# Design review: a minibinder against a DUF2059 protein

The target is a DUF2059 domain-containing protein from Candidatus Azambacteria.

Target sequence: MTNEISAENVIGNIIEELGIGDLPVEAQDRIISQFTENLVKSIALAIMERLPEDKRGEFEKLSEAGEQEKINQFLTAQIPDYQNLVQNEVNSAKEEFKKIVESLS

The starting design is a three-helix minibinder of 85 residues: MASERVLRYLAREFREAVEELDEALRRNDREGVIRALRRLYHLMSRFTADQYMAPDDSEAERRLARRVERIEERLERVFRRLRRQ

Predicted starting complex, target first:
């Protein structure tokens, strides 16, 4: 189980929070899948913004190798508020998703 | 139904975010590139949702979808370049 980039653990009740519960399950699954994929990319971007320049290569290597425990240890050491960074990115993605719906209703 | 209004909104948002990305790339502004990419990934998630929530088989939707596809291909290249920096 991946702990450092496991979007499932930080998303929570995504169907309710994104307001898509009235859609067919297939549509819900597609929306959630795309949202999660893009969220993982945006979290990686936030990490890359916070990492010291000389540590970015190490993060890339760990990510490619899939060494989840090492990734978590590395990020915790290099980004003291890493858990807040992840939660903030999740919240931002949810907020942007909901903002578009509200502006068009 | 509300698809044309949604499509115009998204087309404008994508255009503005791509302009931000282009500007940041010209300035070698890494933080600006990161911000623009994050905004574009959020917009792509919303575009996918709108295709299911308010389906529209119009030429405007197909045109936007083709643009978003080209944007996505570009974002992948930019994302890979950032990882190498």
């Amino acid at each position: 189980m991946t702990n450092e980039i496991s979007a499932e653990n930080v998303i929570g009740n995504i169907i309710e929070e994104l307001g898509i519960g009235d859609l067919p399950v297939e549509a819900q699954d597609r929306i959630i899948s795309q949202f999660t994929e893009n969220l993982v990319k945006s979290i990686a971007l936030a990490i890359m913004e916070r990492l010291p320049e000389d540590k970015r290569g190490e993060f890339e290597k760990l990510s490619e190798a899939g060494e989840q425990e090492k990734i978590n240890q590395f990020l915790t050491a290099q980004i003291p508020d890493y858990q807040n960074l992840v939660q903030n990115e999740v919240n931002s993605a949810k907020e942007e998703f909901k903002k578009i719906v509200e502006s068009l209703s | 139904m509300a698809s044309e209004r949604v499509l115009r909104y998204l087309a404008r948002e994508f255009r503005e975010a791509v302009e931000e990305l282009d500007e940041a790339l010209r300035r070698n502004d890494r933080e600006g590139v990161i911000r623009a990419l994050r905004r574009l990934y959020h917009l792509m998630s919303r575009f996918t949702a709108d295709q299911y929530m308010a389906p529209d088989d119009s030429e405007a939707e197909r045109r936007l979808a083709r643009r978003v596809e080209r944007i996505e291909e570009r974002l992948e290249r930019v994302f890979r370049r950032l990882r190498r920096q």

The site on the target is mostly helical. It includes one nonpolar patch around L45 and M48 and another around I31, F97, I100 and L104, along with charged residues such as R30, K41, E49, E60, E89 and E96. Helix 2 of the binder makes most of the starting contacts.

Every structure and binding effect described here is computed, not measured.

## 1. Y41→F/R83→A

Binder Y41, in helix 2, lies against target N38, K41 and L45, while binder R83, in helix 3, touches target M48 and forms a salt bridge with E60. Predicted binding is greatly diminished by the two mutations, and the starting design remains the running best.

F41 keeps the tyrosine's contacts, but A83 hardly reaches the target. Losing the long, charged side chain is the likelier cause, though neither mutation is tested alone.

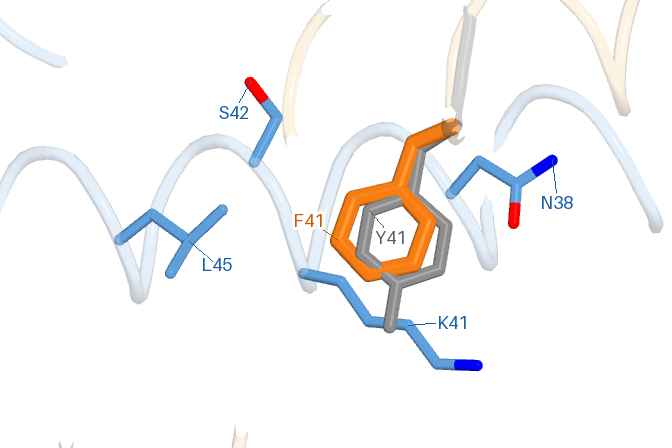
Y41→F beside target N38, K41, S42 and L45, with the old side chain gray, the new one orange and target residues blue. Dashes in these pictures mark polar contacts in a single prediction; the description keeps to bonds found in a majority of the models.

## 2. Y9→R

Binder Y9, in helix 1, rests on target I100 and L104. Predicted binding with Y9→R improves, and the mutation is carried forward.

R9 finds no stable partner in this model, so its own contacts do not explain the gain. The effect may be indirect, since binder R46 acquires a salt bridge with target E96.

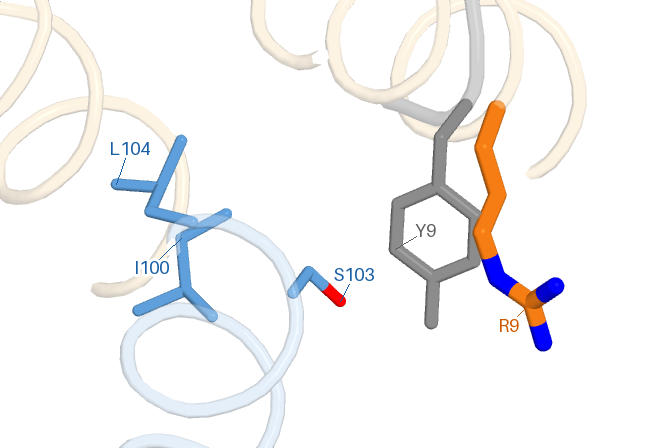
Y9→R beside target I100, S103 and L104.

## 3. R38→E

Binder R38, in helix 2, touches target L45 and pairs with E89. R38→E, when placed in the running best, shifts predicted binding very unfavorably and is dropped.

The variant cannot be placed reliably on the target, so its contacts are unknown. Reversing the charge probably turns attraction to target E89 into repulsion.

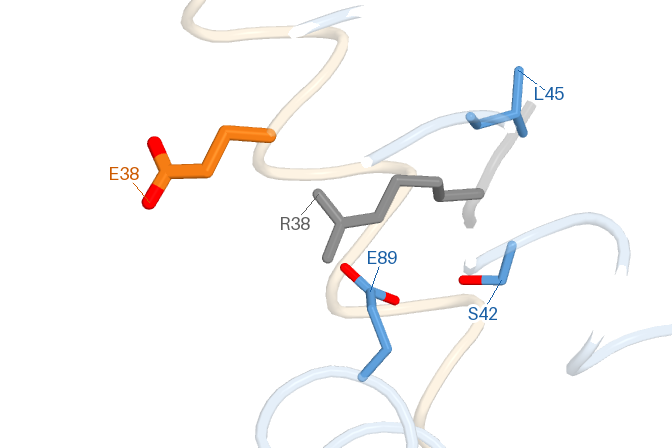
R38→E laid onto the earlier design's pose, with target S42, L45 and E89.

## 4. E31→R/A49→L/Y52→W

Here three helix 2 mutations are examined. Binder E31 sits near the like-charged target E49, binder A49 touches target F97, and binder Y52 covers target A27, R30 and I31. Modelled binding is enhanced, and all three are kept.

L49 reaches target I31, F97, I100 and V101, while W52 adds target E26. R31 has no lasting contact but removes an acid from beside another acid. Fuller nonpolar packing and reduced repulsion may both contribute.

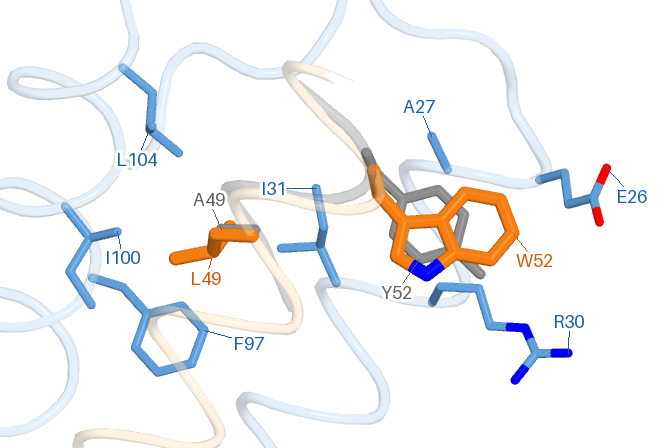
Y52→W and A49→L among target E26, A27, R30, I31, F97, I100 and L104.

## 5. L37→M/R46→G

In helix 2, binder L37 meets target L45 and binder R46 meets target I100. Computed binding with the pair improves, making this the running best.

M37 stays on target L45, and G46 makes almost no contact. Helix 1 gains contacts, with binder V6 on target S103 and L104 and binder L10 on target I100. Removing the arginine may let that helix settle closer, although the methionine's share cannot be separated.

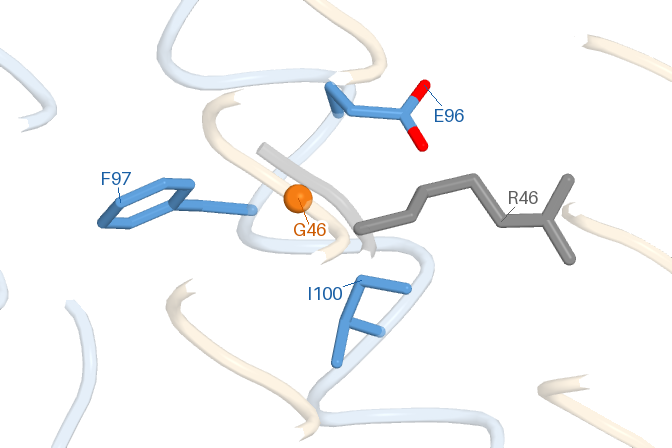
R46→G beside target E96, F97 and I100.

## 6. R83→K

Binder R83 lies along target M48 and pairs with E60. R83→K leaves predicted binding about where it was and is not adopted.

K83 still touches target E60, without the salt bridge. That particular bridge therefore seems dispensable, at least while a long, positive side chain remains.

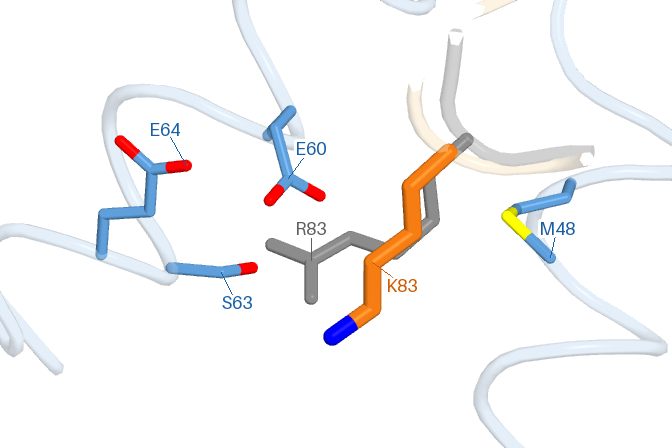
R83→K beside target M48, E60, S63 and E64.

## 7. A2→P/E76→D

Binder A2, at the start of helix 1, grazes target S103 and L104, and binder E76, in helix 3, has no regular partner. Predicted binding is essentially unaffected by the mutations, and neither is kept.

P2 rests on target L104 and D76 pairs with target K41, but binder R30 loses its hydrogen bond to the backbone of target M48. These changes may offset one another.

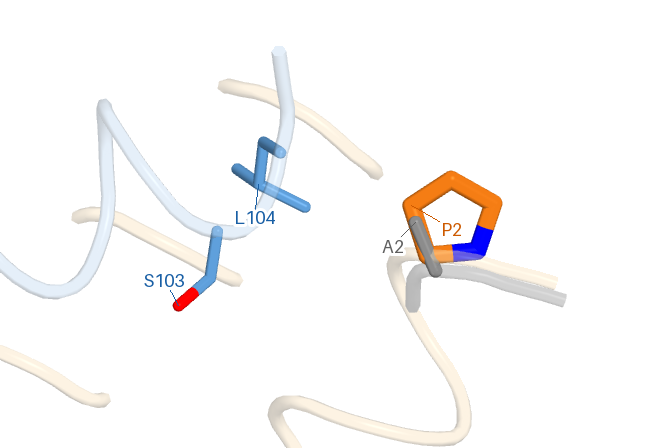
A2→P beside target S103 and L104.

## 8. H42→S/M44→H/L82→I

In helix 2, binder H42 hydrogen-bonds to target E89 and touches S92 and A93, while binder M44 brushes target N38. Binder L82, in helix 3, meets target M48. Modelled binding with the three mutations holds, and the running best stands.

S42 largely withdraws from the target, H44 touches target Q34 and hydrogen-bonds to N38, and I82 stays on target M48. Either the gain at position 44 balances the loss at 42, or neither matters much.

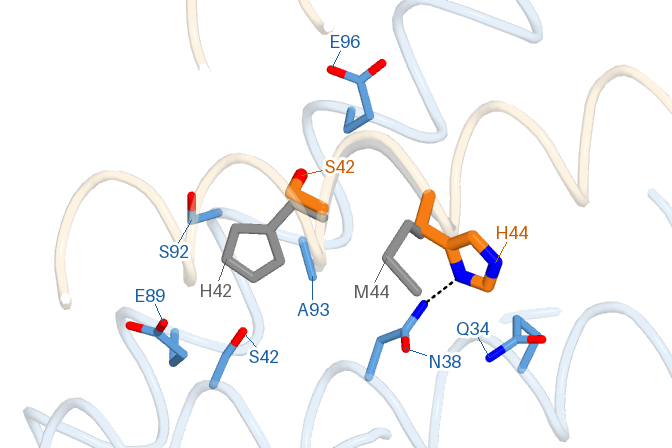
H42→S and M44→H among target Q34, N38, S42, E89, S92, A93 and E96.

## 9. G46→Q

Binder G46 only skims target E96, F97 and I100. G46→Q, placed in the running best, leaves computed binding much the same, so glycine stays.

Q46 touches target I100, while binder L10 loses its contact with that residue, possibly an even exchange. Glycine itself is evidently not required here.

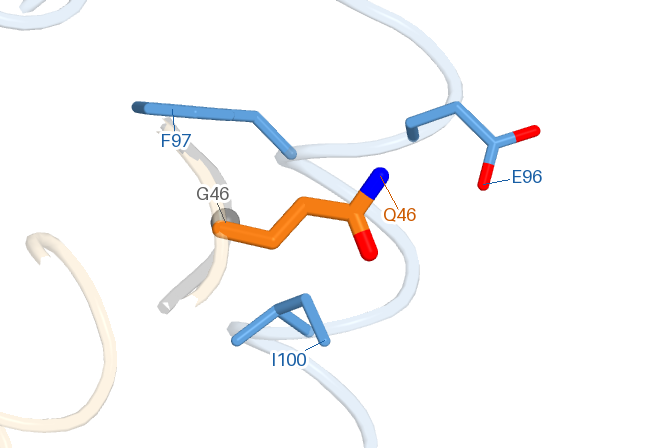
G46→Q beside target E96, F97 and I100.

## 10. R5→Y/R38→H

Binder R5, in helix 1, has no persistent contact, whereas binder R38 lies against target S42 and L45 and pairs with E89. Predicted binding is sharply diminished by these mutations, and both are discarded.

Y5 is also unengaged. H38 keeps the packing and hydrogen-bonds to target E89 and the S42 backbone, but the salt bridge is gone. Together with variant 3, this suggests that position 38 needs a positive charge, which a mostly neutral histidine cannot supply. A cost from Y5 is not excluded.

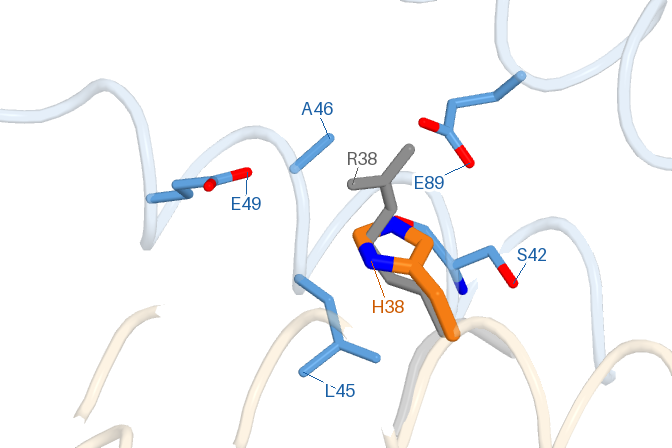
R38→H beside target S42, L45, A46, E49 and E89.

## 11. I34→H/F79→M/L82→I

Binder I34, in helix 2, touches target L45 and E49. In helix 3, binder F79 spans target K41, A44, L45 and M48, and binder L82 meets target M48. Predicted binding with these mutations worsens greatly, and none is kept.

No dependable bound arrangement emerges. Since L82→I is tolerated in variant 8, suspicion falls on the more polar H34, the missing ring at position 79, or both, as each could disturb the nonpolar cover over target L45.

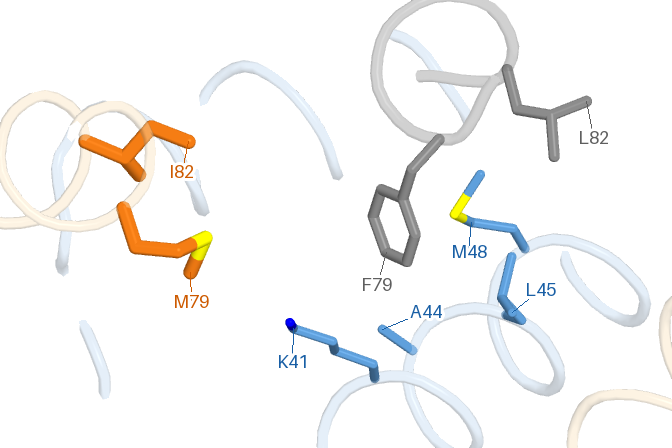
F79→M and L82→I laid onto the earlier design's pose, with target K41, A44, L45 and M48.

## 12. H42→K

Binder H42 hydrogen-bonds to target E89 and sits against S92 and A93. H42→K leaves modelled binding roughly where it was and is not carried forward.

K42 forms a salt bridge with target E89 and a hydrogen bond with target S42. Binder R38 already pairs with that glutamate, so a second positive partner may add little.

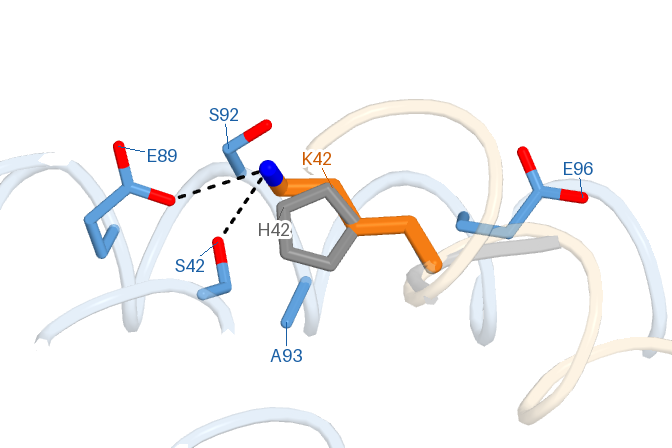
H42→K beside target S42, E89, S92, A93 and E96.

## 13. D50→L/W52→E

Here the far end of helix 2 is examined. Binder D50 is only marginally in contact with target I100 and L104, and binder W52 covers target A27, R30 and I31. Predicted binding is enhanced, and both mutations join the running best.

L50 settles against target L104. E52 keeps the tryptophan's partners and adds a salt bridge with target R30. Each new residue suits its neighbor chemically, so either or both could account for the gain.

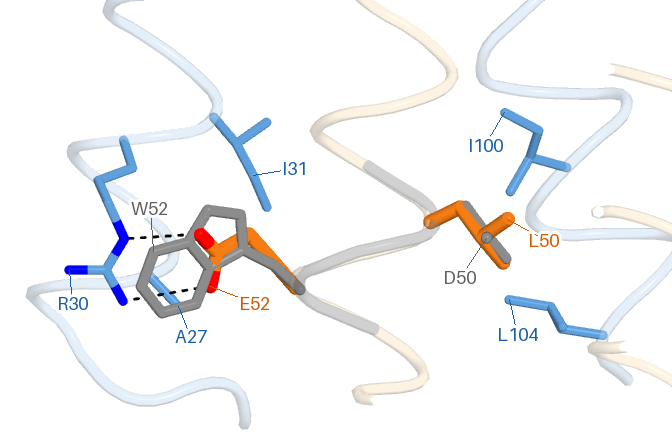
W52→E and D50→L among target A27, R30, I31, I100 and L104.

## 14. F79→W

Binder F79 now rests on target K41, L45 and M48. Computed binding with F79→W holds, and phenylalanine is retained.

W79 also reaches target A44, while binder R83 loses its salt bridge with target E60. The patch appears to accept a larger ring without rewarding it.

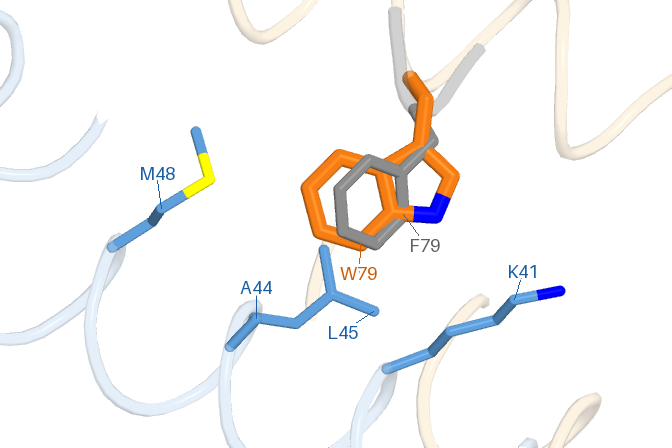
F79→W beside target K41, A44, L45 and M48.

## 15. R31→K/L49→W/E52→Q

Binder R31 touches target E49, binder L49 sits among target I31, F97 and I100, and binder E52 pairs with target R30. The three mutations shift predicted binding unfavorably and are set aside.

K31 keeps its contact, W49 trades target I100 for V101 and L104, and Q52 retains the packing without the salt bridge. Binder R9 also loses a bridge it has by now formed with target E96. Lost charge pairing and excess bulk at position 49 are both plausible causes.

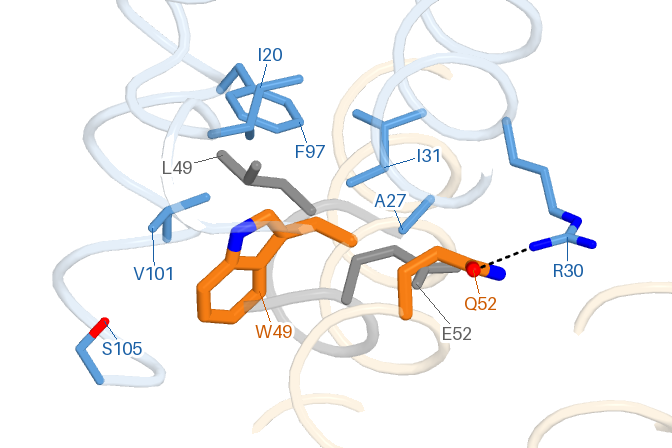
L49→W and E52→Q among target I20, A27, R30, I31, F97, V101 and S105.

## 16. A2→P/R9→Y

Binder A2 touches target L104, and binder R9 pairs with target E96 while lying near the positive K99. Modelled binding is largely unaffected by the mutations, so the running best is unchanged.

P2 stays on target L104, and Y9 hydrogen-bonds to target E96. Restoring tyrosine carries no evident cost despite variant 2, perhaps because it now meets a different part of the target than it does in the starting design.

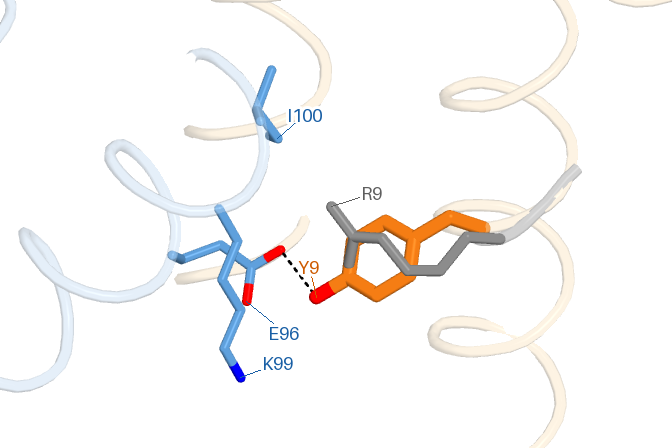
R9→Y beside target E96, K99 and I100.

## 17. A2→I/L50→Y

Binder A2 and L50 both lean on target L104. Predicted binding with this pair holds, and neither mutation is adopted.

I2 maintains that contact, while Y50 gives it up and only grazes target I100. Binder L10 regains target I100, which may compensate. Leucine at position 50 does not appear essential.

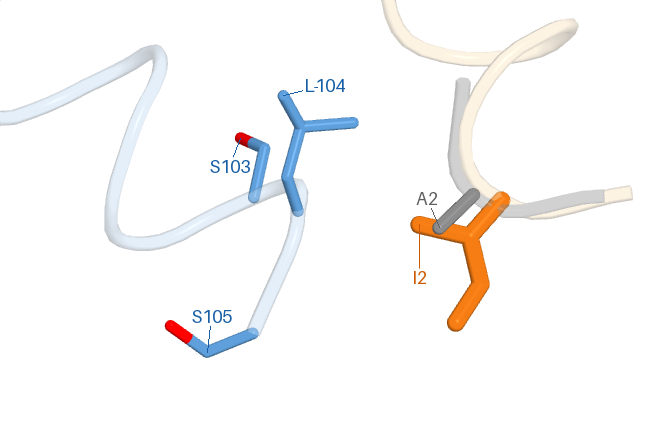
A2→I beside target S103, L104 and S105.

## 18. R5→H/V6→L

Binder R5 brushes target S103, and binder V6 contacts target I100, S103 and L104. The mutations leave computed binding about where it was and are not kept.

L6 reaches the same residues as valine, and H5 has no consistent partner. This edge of the interface seems tolerant of a somewhat larger aliphatic side chain.

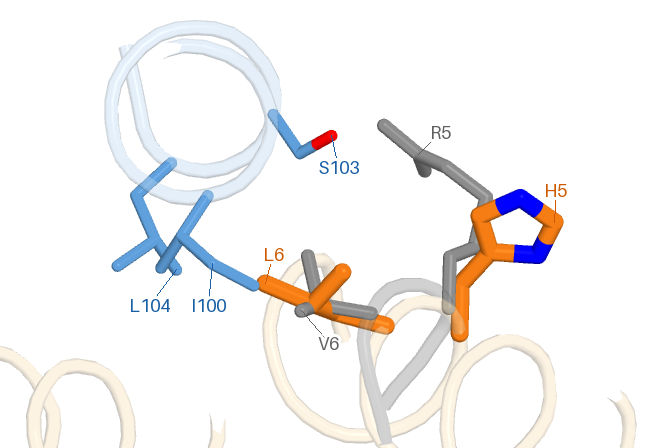
V6→L and R5→H beside target I100, S103 and L104.

## 19. R5→H

Here R5→H is examined alone, replacing a binder arginine that scarcely reaches target S103. Predicted binding is essentially unaffected, and arginine stays.

H5 now lies against target S103, but this peripheral contact apparently contributes little.

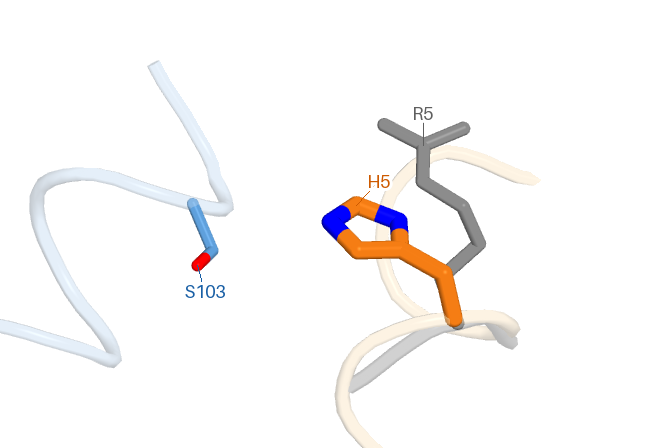
R5→H beside target S103.

## The best design and what the target wants

Variant 13 is the best overall, with far better predicted binding than the start. Relative to that design it carries Y9→R/E31→R/L37→M/R46→G/A49→L/D50→L/Y52→E, and its interface is modelled with confidence.

Final sequence: MASERVLRRLAREFREAVEELDEALRRNDRRGVIRAMRRLYHLMSGFTLLQEMAPDDSEAERRLARRVERIEERLERVFRRLRRQ

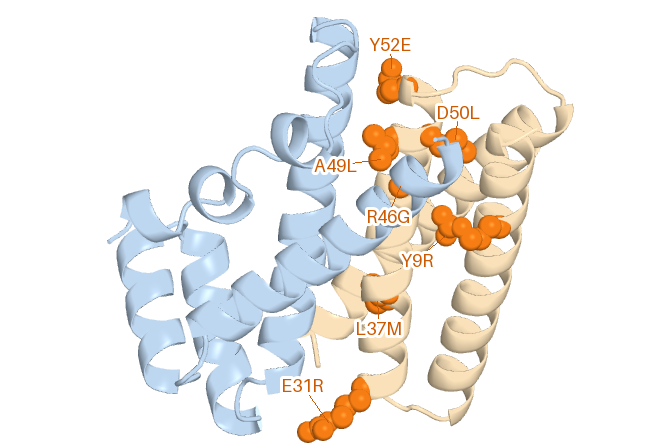
The final complex, with the target pale blue, the binder pale orange and side chains that differ from the start as orange spheres.

The predictions favor a binder whose helix 2 spans both nonpolar patches and complements the charges beside them. The clearest preference is for arginine at binder position 38, facing target E49 and E89. Around target L45 and M48, they favor nonpolar cover from binder I34, M37 and Y41, with phenylalanine or tryptophan at 79. Arginine or lysine serves at binder position 83, near target E60.

At the other patch, the favored binder combination is leucine at 49 against target I31, F97 and I100, glutamate at 52 opposite target R30, and glycine or glutamine at 46. The gains at these positions come from grouped mutations, so individual credit is uncertain. Binder positions 2, 5, 6 and 42 tolerate substitution, and extra contacts there bring no clear predicted benefit.

Above all, the predictions argue against an acid at binder position 38. With less certainty about the individual culprit, they also disfavor histidine at 34 or 38, methionine at 79, alanine at 83, and tryptophan at 49 combined with glutamine at 52.